Fitting a nanobody to a HipA N-terminal subdomain

The target, a HipA N-terminal subdomain 1 domain-containing protein, poses a mixed chemical problem. Its site sets helices bearing tryptophans and other oily side chains beside loops with charged residues and exposed backbone. A binder has to cover the greasy surface without stranding polar groups away from water. All structures and outcomes here come from computation, and none has been measured.

Target sequence: MKQAIVYWKTLKAGILTESDEGYSFAYDKDYLTMPEAQGISLTMPLREEPFQSNMLHPFFDGLIPEGWLLDIAQKNWKIDSRDRMALLLACCRDCIGAVSIEPLNTTEDDE

Starting nanobody: QVQLVESGGGLVQAGGSLTLSCVASGRTSSARHYGWFRQAPGKEREFVAAILGTDDTTNYADSVKGRFTISRDDAKNTVYLQMNSLKPEETAVYYCAAVVYDLGDGGGRAYDYWGQGTQVTVSS

Predicted structure:
Amino acid sequence: MKQAIVYWKTLKAGILTESDEGYSFAYDKDYLTMPEAQGISLTMPLREEPFQSNMLHPFFDGLIPEGWLLDIAQKNWKIDSRDRMALLLACCRDCIGAVSIEPLNTTEDDE
Amino acid sequence: QVQLVESGGGLVQAGGSLTLSCVASGRTSSARHYGWFRQAPGKEREFVAAILGTDDTTNYADSVKGRFTISRDDAKNTVYLQMNSLKPEETAVYYCAAVVYDLGDGGGRAYDYWGQGTQVTVSS
């Protein structure tokens, strides 16, 4: 099971989780109460219920580079290109637009 | 839209040093990741070094670790490759590459850009 903190600007917006049952994104309950809170995308509006998916949600999948950096991740870092969560954590840890991704509770994802 | 222009190539003797520069223009404020690649005649283009994100995490091919250093100066939209202790087998065209996000859709789609290359020749 892998988890990542998803930030909106400097605010912890929610948690992205990969498990045996697929992917889940849930907004942080404190975030939902903040007047400045916004949905991370138009397809993932603010709500209390998690967003469940068998595949990495399109918003997150779209952040993954598909060219030379993907090639490096596969060839040099030995990440399977089908492991979209590992690619996300390896390639998308910086703020991109208003959203940034941070690995949660796992130093193994940084190896 | 985005142009990457390499410079600093040339002829150098084995054991010598060169600094390559890559100046990015156009929509470069959206660039997040840069890399250097090289291609010797008759060979596939190979990875040399990358600098990722705004925290400047670096990665190197095993063959250049300890001798090459990638760095960036965001104020000048420039990425550098310092090459020390050069070997004849490092003779190649060196290419700058970038990942640029289209910020118009709020997190963007990643696009690759490549420079035209600069020749490095290391004489024995």

Residues are numbered sequentially along each chain, with no antibody numbering scheme. Every replacement is in the binder, and each variant is compared with the reference, the best design up to that point.

Q: The first variant has Y to I at position 34, L to I at position 52 and D to H at position 112. Y34 grazes target W68, L52 rests on target L69 and W77, and D112 lies against target G67 and W68, hydrogen bonding to the W68 backbone. What happens?

A: The modelled interaction gets much weaker, and the variant is dropped. No reliable pose emerges. Losing the aspartate's hydrogen bond is a plausible cause, but either isoleucine could share the blame.

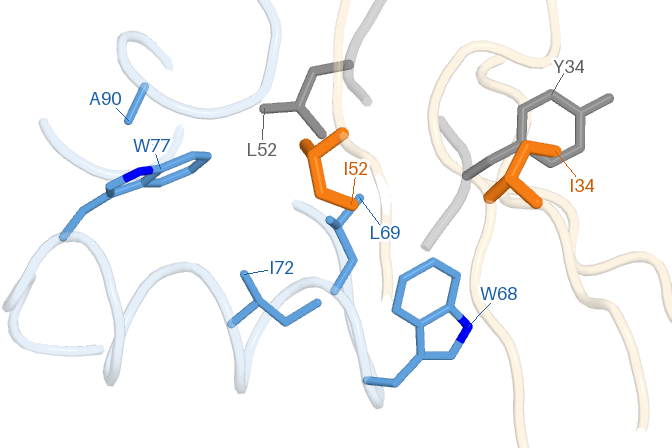
L to I at position 52 and Y to I at position 34 near target W68, L69 and W77, with old side chains gray, new ones orange and target residues blue. The close-ups each come from a single predicted structure, whose polar contacts are dashed; the discussion ignores those that don't recur across predictions.

Q: What follows from G to P at position 108, where this CDR3 glycine only brushes target G62 and L63?

A: The replacement is predicted to boost binding, and this variant becomes the reference. P108 packs against target F59, G62 and L63. Its ring probably supplies nonpolar surface that glycine lacks, and may also stiffen the loop in a useful shape.

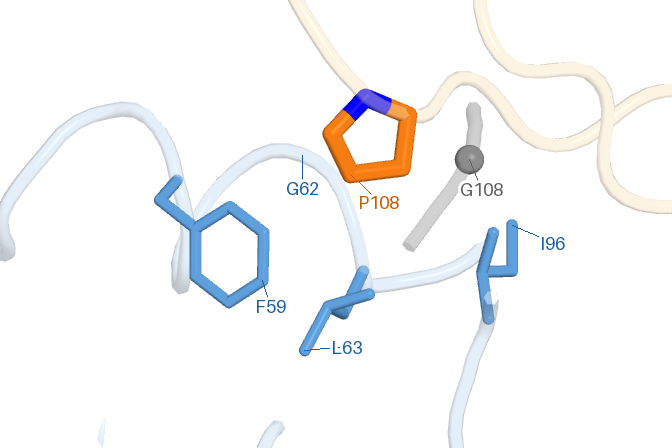
G to P at position 108, with target F59, G62, L63 and I96.

Q: Binder R32 hydrogen bonds to the backbone of target C95, and binder D55 just reaches target R93. How does R to L at position 32 fare together with D to R at position 55?

A: The modelled interaction gets stronger, so both replacements join the reference. L32 lies against target D94 and I96, while R55 finds no lasting partner. Binder T54 stops packing on target D94, and P108 slips off target G62. Leucine may suit the oily I96 better than arginine does, though neither replacement is tested alone.

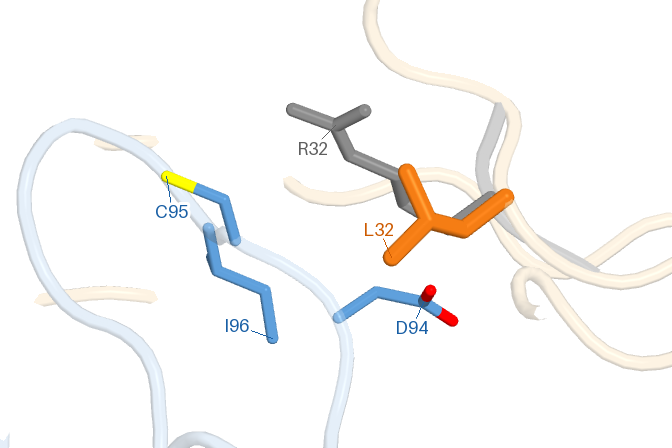
R to L at position 32, with target D94, C95 and I96.

Q: Binder L103 sits on target I96 and G97. What is the effect of L to F at position 103?

A: Predicted binding is essentially unchanged, and the reference stands. F103 touches the same residues, while binder P108 regains target G62 and binder A110 leaves target P65. The larger ring seems to find little that leucine does not already cover.

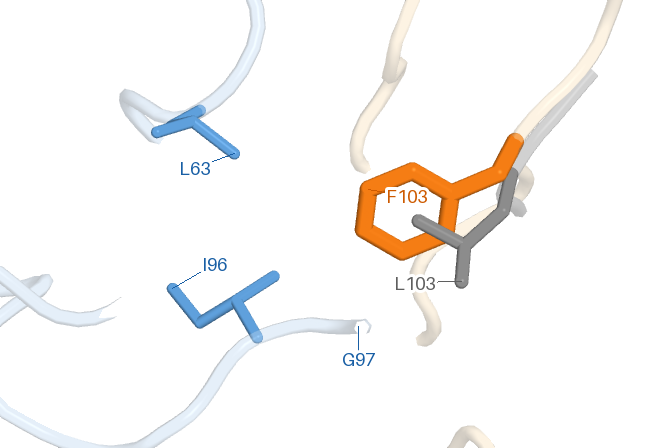
L to F at position 103, with target L63, I96 and G97.

Q: Consider L to F at position 32 with Y to F at position 101. L32 contacts target D94 and I96, while Y101 contacts target L63 and I96 and hydrogen bonds to the L63 backbone. How does the pair do?

A: It is predicted to diminish binding sharply and is not kept. F32 adds contact with target C95. F101 keeps its packing but, lacking a hydroxyl, loses the hydrogen bond. That may leave a target backbone group covered and unpaired, although the extra bulk at 32 could also be responsible.

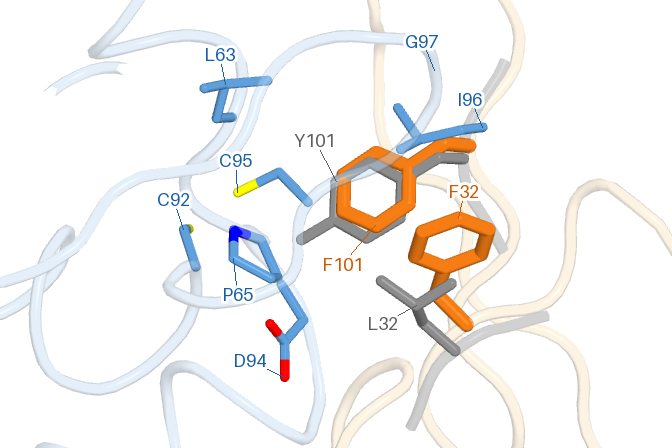
Y to F at position 101 and L to F at position 32, with target L63, C95 and I96 among the residues drawn.

Q: Binder Y34 makes only glancing contact with target W68. What does Y to D at position 34 do?

A: The modelled interaction gets weaker, so tyrosine stays. D34 grazes W68 too, and the differences appear elsewhere. Binder T54 and R55 gain packing and a salt bridge, respectively, with target D94, but binder N59 loses its hydrogen bond to target W77 and binder V99 leaves target L69. The tyrosine may support the binder's own loops in a way that a small charged residue cannot.

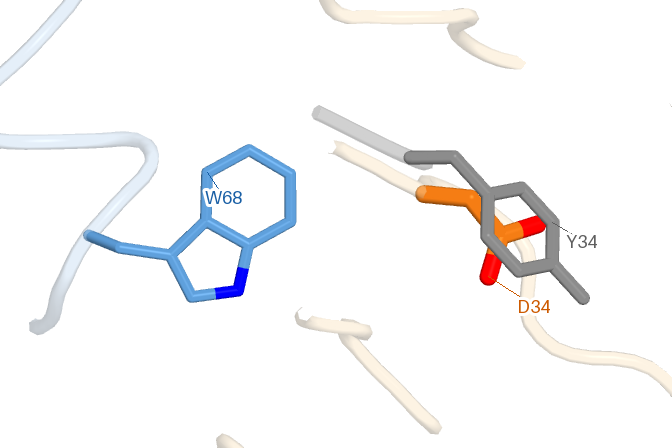
Y to D at position 34, with target W68.

Q: A variant combines L to F at position 103, G to S at position 104 and A to S at position 110. L103 lies on target I96 and G97, G104 has no regular target contact, and A110 rests on target P65. What is the result?

A: Predicted binding holds about level, and nothing is carried forward. F103 keeps the leucine's contacts, S104 stays clear, and S110 hydrogen bonds to the backbone of target E66. Binder R55 gains a backbone hydrogen bond to target D94 and P108 regains target G62, while binder V99 loses target P65. The gains and losses may simply cancel.

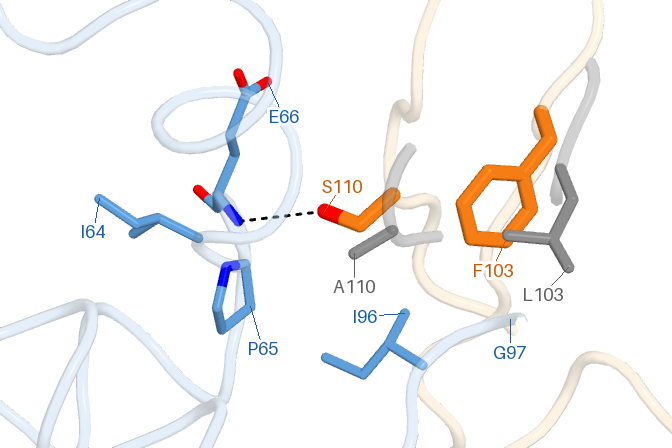
L to F at position 103 and A to S at position 110, with target P65, E66, I96 and G97.

Q: Binder G35 lies at the edge of contact with target W68. How does G to V at position 35 turn out?

A: The modelled interaction becomes far weaker, and glycine is retained. V35 merely skims target I72. Binder L32 and R55 pick up packing on target C95 and D94, respectively, but hydrogen bonds from binder T54 to target D94 and binder N59 to target W77 vanish. A branched side chain probably takes up room near the target helix and shifts the fit.

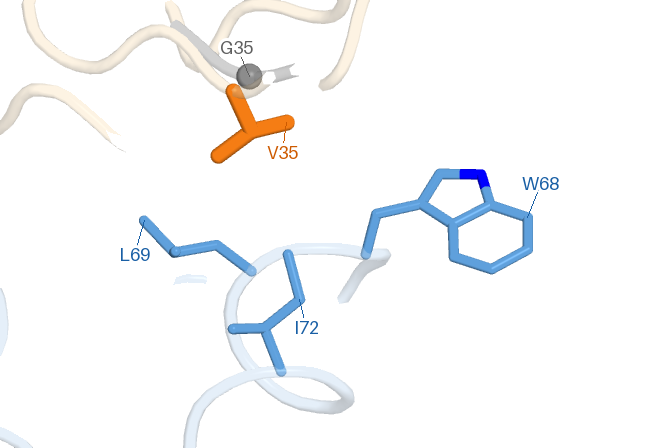
G to V at position 35, with target W68, L69 and I72.

Q: What about A to S at position 110 by itself, replacing the alanine that rests on target P65?

A: There is little difference in predicted binding, and the reference remains. S110 again bonds to the target E66 backbone, P108 regains target G62, and V99 loses target P65. A new hydrogen bond must repay the cost of displacing water, and this one may only break even.

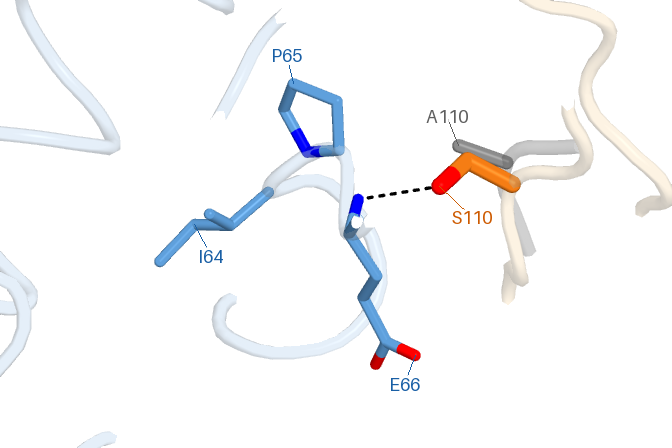
A to S at position 110, with target I64, P65 and E66.

Q: In CDR2, L52 packs against target L69 and W77, and the backbone of T54 hydrogen bonds to target D94. What comes of L to Y at position 52 with T to I at position 54?

A: Together they are predicted to diminish binding, and neither is adopted. Y52 keeps W77 but loses L69, while I54 keeps the backbone bond and adds packing on D94. Binder A50 gains target W68, but binder F47 leaves target N76, and hydrogen bonds from binder H33 to target C91 and N59 to target W77 disappear. Tyrosine may be too large here, though its effect is not separated from the isoleucine's.

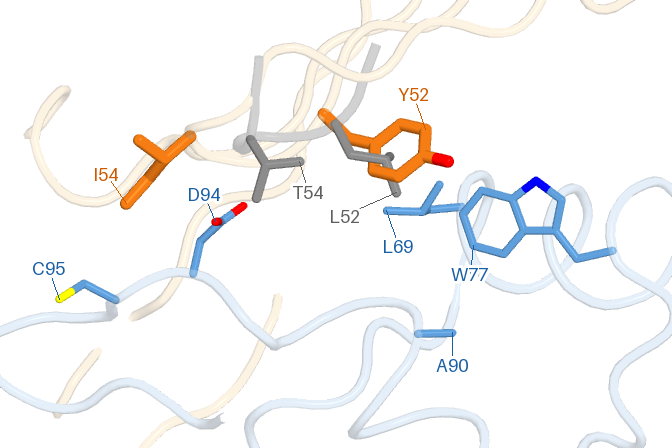
L to Y at position 52 and T to I at position 54, with target L69, W77 and D94.

Q: Binder D112 touches target G67 and W68 and hydrogen bonds to the W68 backbone. How does D to F at position 112 compare?

A: Predicted binding falls steeply, with no dependable pose, so aspartate stays. This lone replacement shows that the position matters. The small carboxylate probably accepts a hydrogen bond from a backbone NH near the start of the target helix, which a bulky nonpolar ring cannot do.

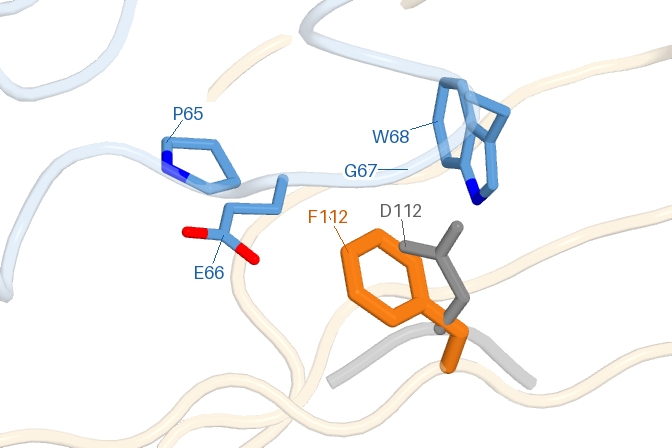
D to F at position 112, with target P65, E66, G67 and W68.

Q: Take L to K at position 32, H to Y at position 33 and N to H at position 59. L32 contacts target D94 and I96. H33 contacts target W68 and L69 and bonds to the target C91 backbone, while N59 both packs against and hydrogen bonds to target W77. Where does this lead?

A: The modelled interaction gets weaker, and the variant is set aside. K32 only brushes target C95, Y33 keeps L69 and the C91 bond but loses W68, and H59 touches W77 without a hydrogen bond. Each gives something up, so the cost may be shared.

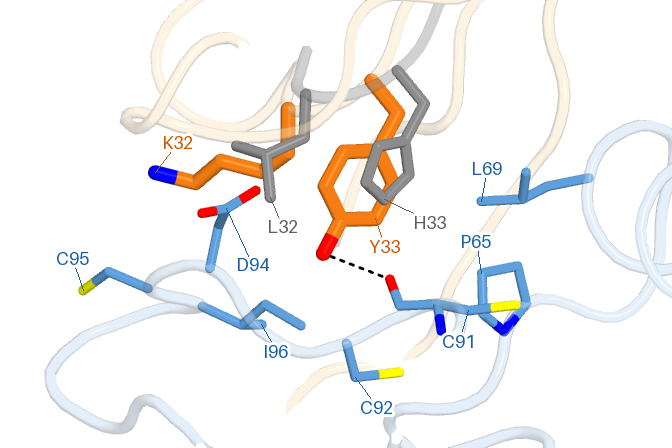
H to Y at position 33 and L to K at position 32, with target L69, C91, C95 and I96.

Q: Binder Y101 packs on target L63 and I96, and binder D112 on target G67 and W68. They hydrogen bond to the backbones of L63 and W68, respectively. What happens with Y to N at position 101 and D to I at position 112?

A: A large drop in binding is predicted, no convincing pose is found, and the reference is unchanged. Asparagine is probably too short to stand in for tyrosine, and isoleucine has no polar group to replace the carboxylate. Either could explain the result.

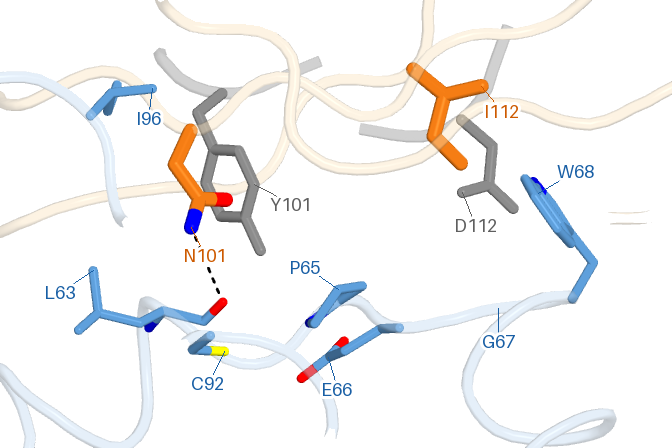
Y to N at position 101 and D to I at position 112, with target L63, G67, W68 and I96.

Q: Another variant has L to N at position 103, P to L at position 108 and D to H at position 112. L103 covers target I96 and G97, P108 covers target F59, L63 and I96, and D112 meets target G67 and W68, bonding to the W68 backbone. How does it fare?

A: The modelled interaction is much weaker, and all three are discarded. N103 loses steady contact and L108 loses F59. H112 spreads across target P65 through W68 but bonds to the G67 backbone instead, and binder A98 loses its backbone bond to W68. Histidine may disturb the hydrogen bonding around W68, with lost nonpolar packing adding to the cost.

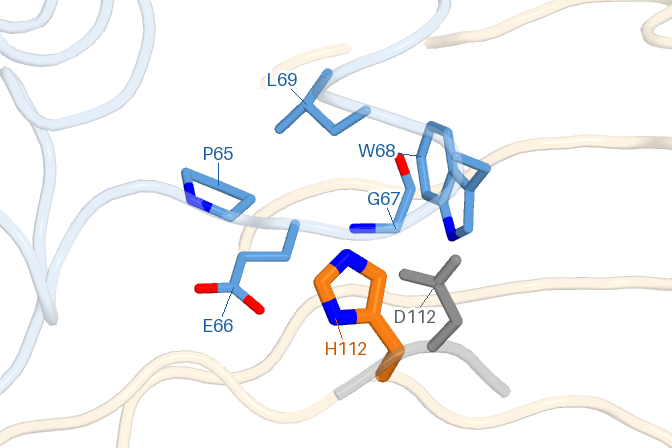
D to H at position 112, with target P65 through L69.

Q: Binder G35 lightly touches target W68, and binder A50 lightly touches target W68 and I72. What is expected of G to R at position 35 with A to I at position 50?

A: The pair is predicted to diminish binding greatly and is not kept. It yields no trustworthy pose. As with valine at 35, crowding against the target helix is a likely reason, although either larger side chain could cause it.

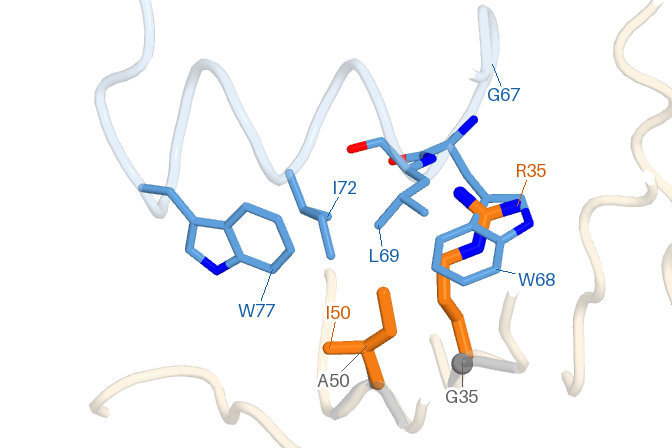
A to I at position 50 and G to R at position 35, overlaid on the earlier design's pose near target W68 and I72.

Q: The backbone of binder T54 bonds to target D94, binder D56 has no regular target contact, and A110 rests on target P65. What results from T to S at position 54, D to G at position 56 and A to S at position 110?

A: This set is predicted to boost binding and becomes the reference. S54 keeps the backbone bond, G56 stays clear of the target, and S110 bonds to the target E66 backbone. Binder R55 now packs on D94 and bonds to it through its backbone, P108 regains target G62, and V99 loses target P65. Since S110 alone makes little difference, the gain probably involves CDR2, where smaller residues and one less negative charge may let the loop settle against D94.

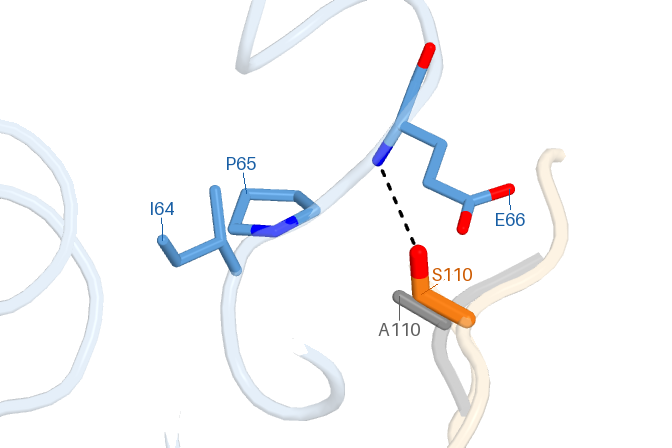
A to S at position 110, with target I64, P65 and E66.

Q: The backbone of binder A98 hydrogen bonds to target W68. What does A to P at position 98 bring?

A: The modelled interaction gets far weaker, no reliable pose remains, and alanine stays. Proline restricts backbone geometry and lacks an amide hydrogen, so it may distort the base of CDR3 that presents this bond.

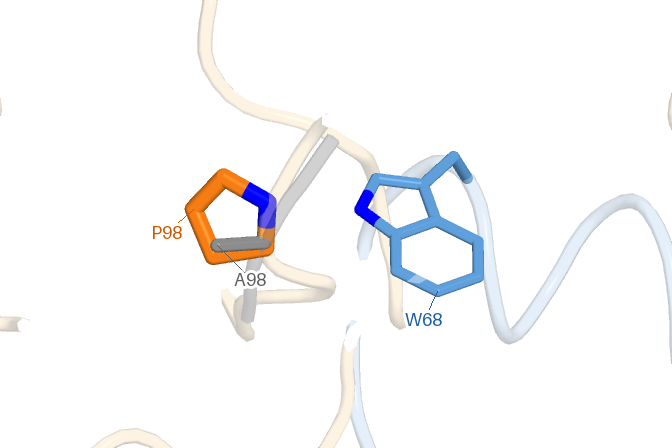
A to P at position 98, overlaid on the earlier design's pose beside target W68.

The best design overall carries L32, S54, R55, G56, P108 and S110. It is predicted to bind far better than the starting nanobody, though its modelled interface is only moderately certain. In it, binder R55 also forms a salt bridge with target E102 while lying near the like charge of target R93.

Final nanobody: QVQLVESGGGLVQAGGSLTLSCVASGRTSSALHYGWFRQAPGKEREFVAAILGSRGTTNYADSVKGRFTISRDDAKNTVYLQMNSLKPEETAVYYCAAVVYDLGDGGPRSYDYWGQGTQVTVSS

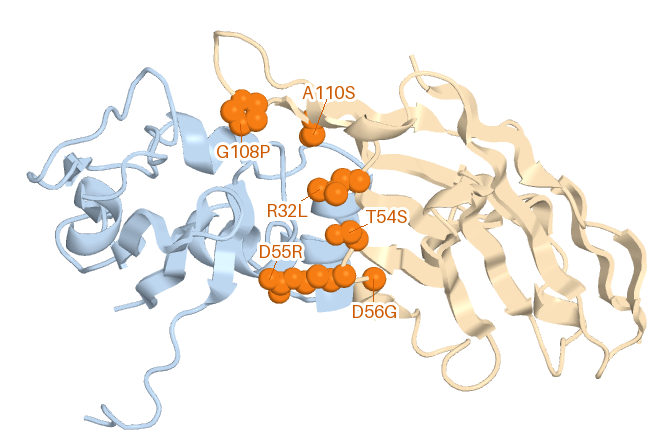
The whole final complex, with the target pale blue, the binder pale orange and side chains that differ from the start shown as orange spheres.

The predictions favor a binder built around target W68, enclosed by binder F37, A50, A97, V99 and W114 and held by hydrogen bonds from D112 and the A98 backbone. They favor aspartate at 112, alanine over proline at 98, glycine at 35 and tyrosine at 34. On less direct evidence, they favor a small residue at 50 and leucine at 52, against target L69 and W77.

For the patch formed by target F59, L63 and I96, the predictions favor proline at 108, tyrosine with its hydroxyl at 101, and nonpolar residues at 32 and 103, where leucine serves. Near target D94, they lean toward small residues at 54 and 56 flanking R55, although these are only tested in groups. The things to avoid are added bulk beside the W68 helix, the loss of hydrogen bonds to the target backbone, and the assumption that every extra contact improves predicted binding.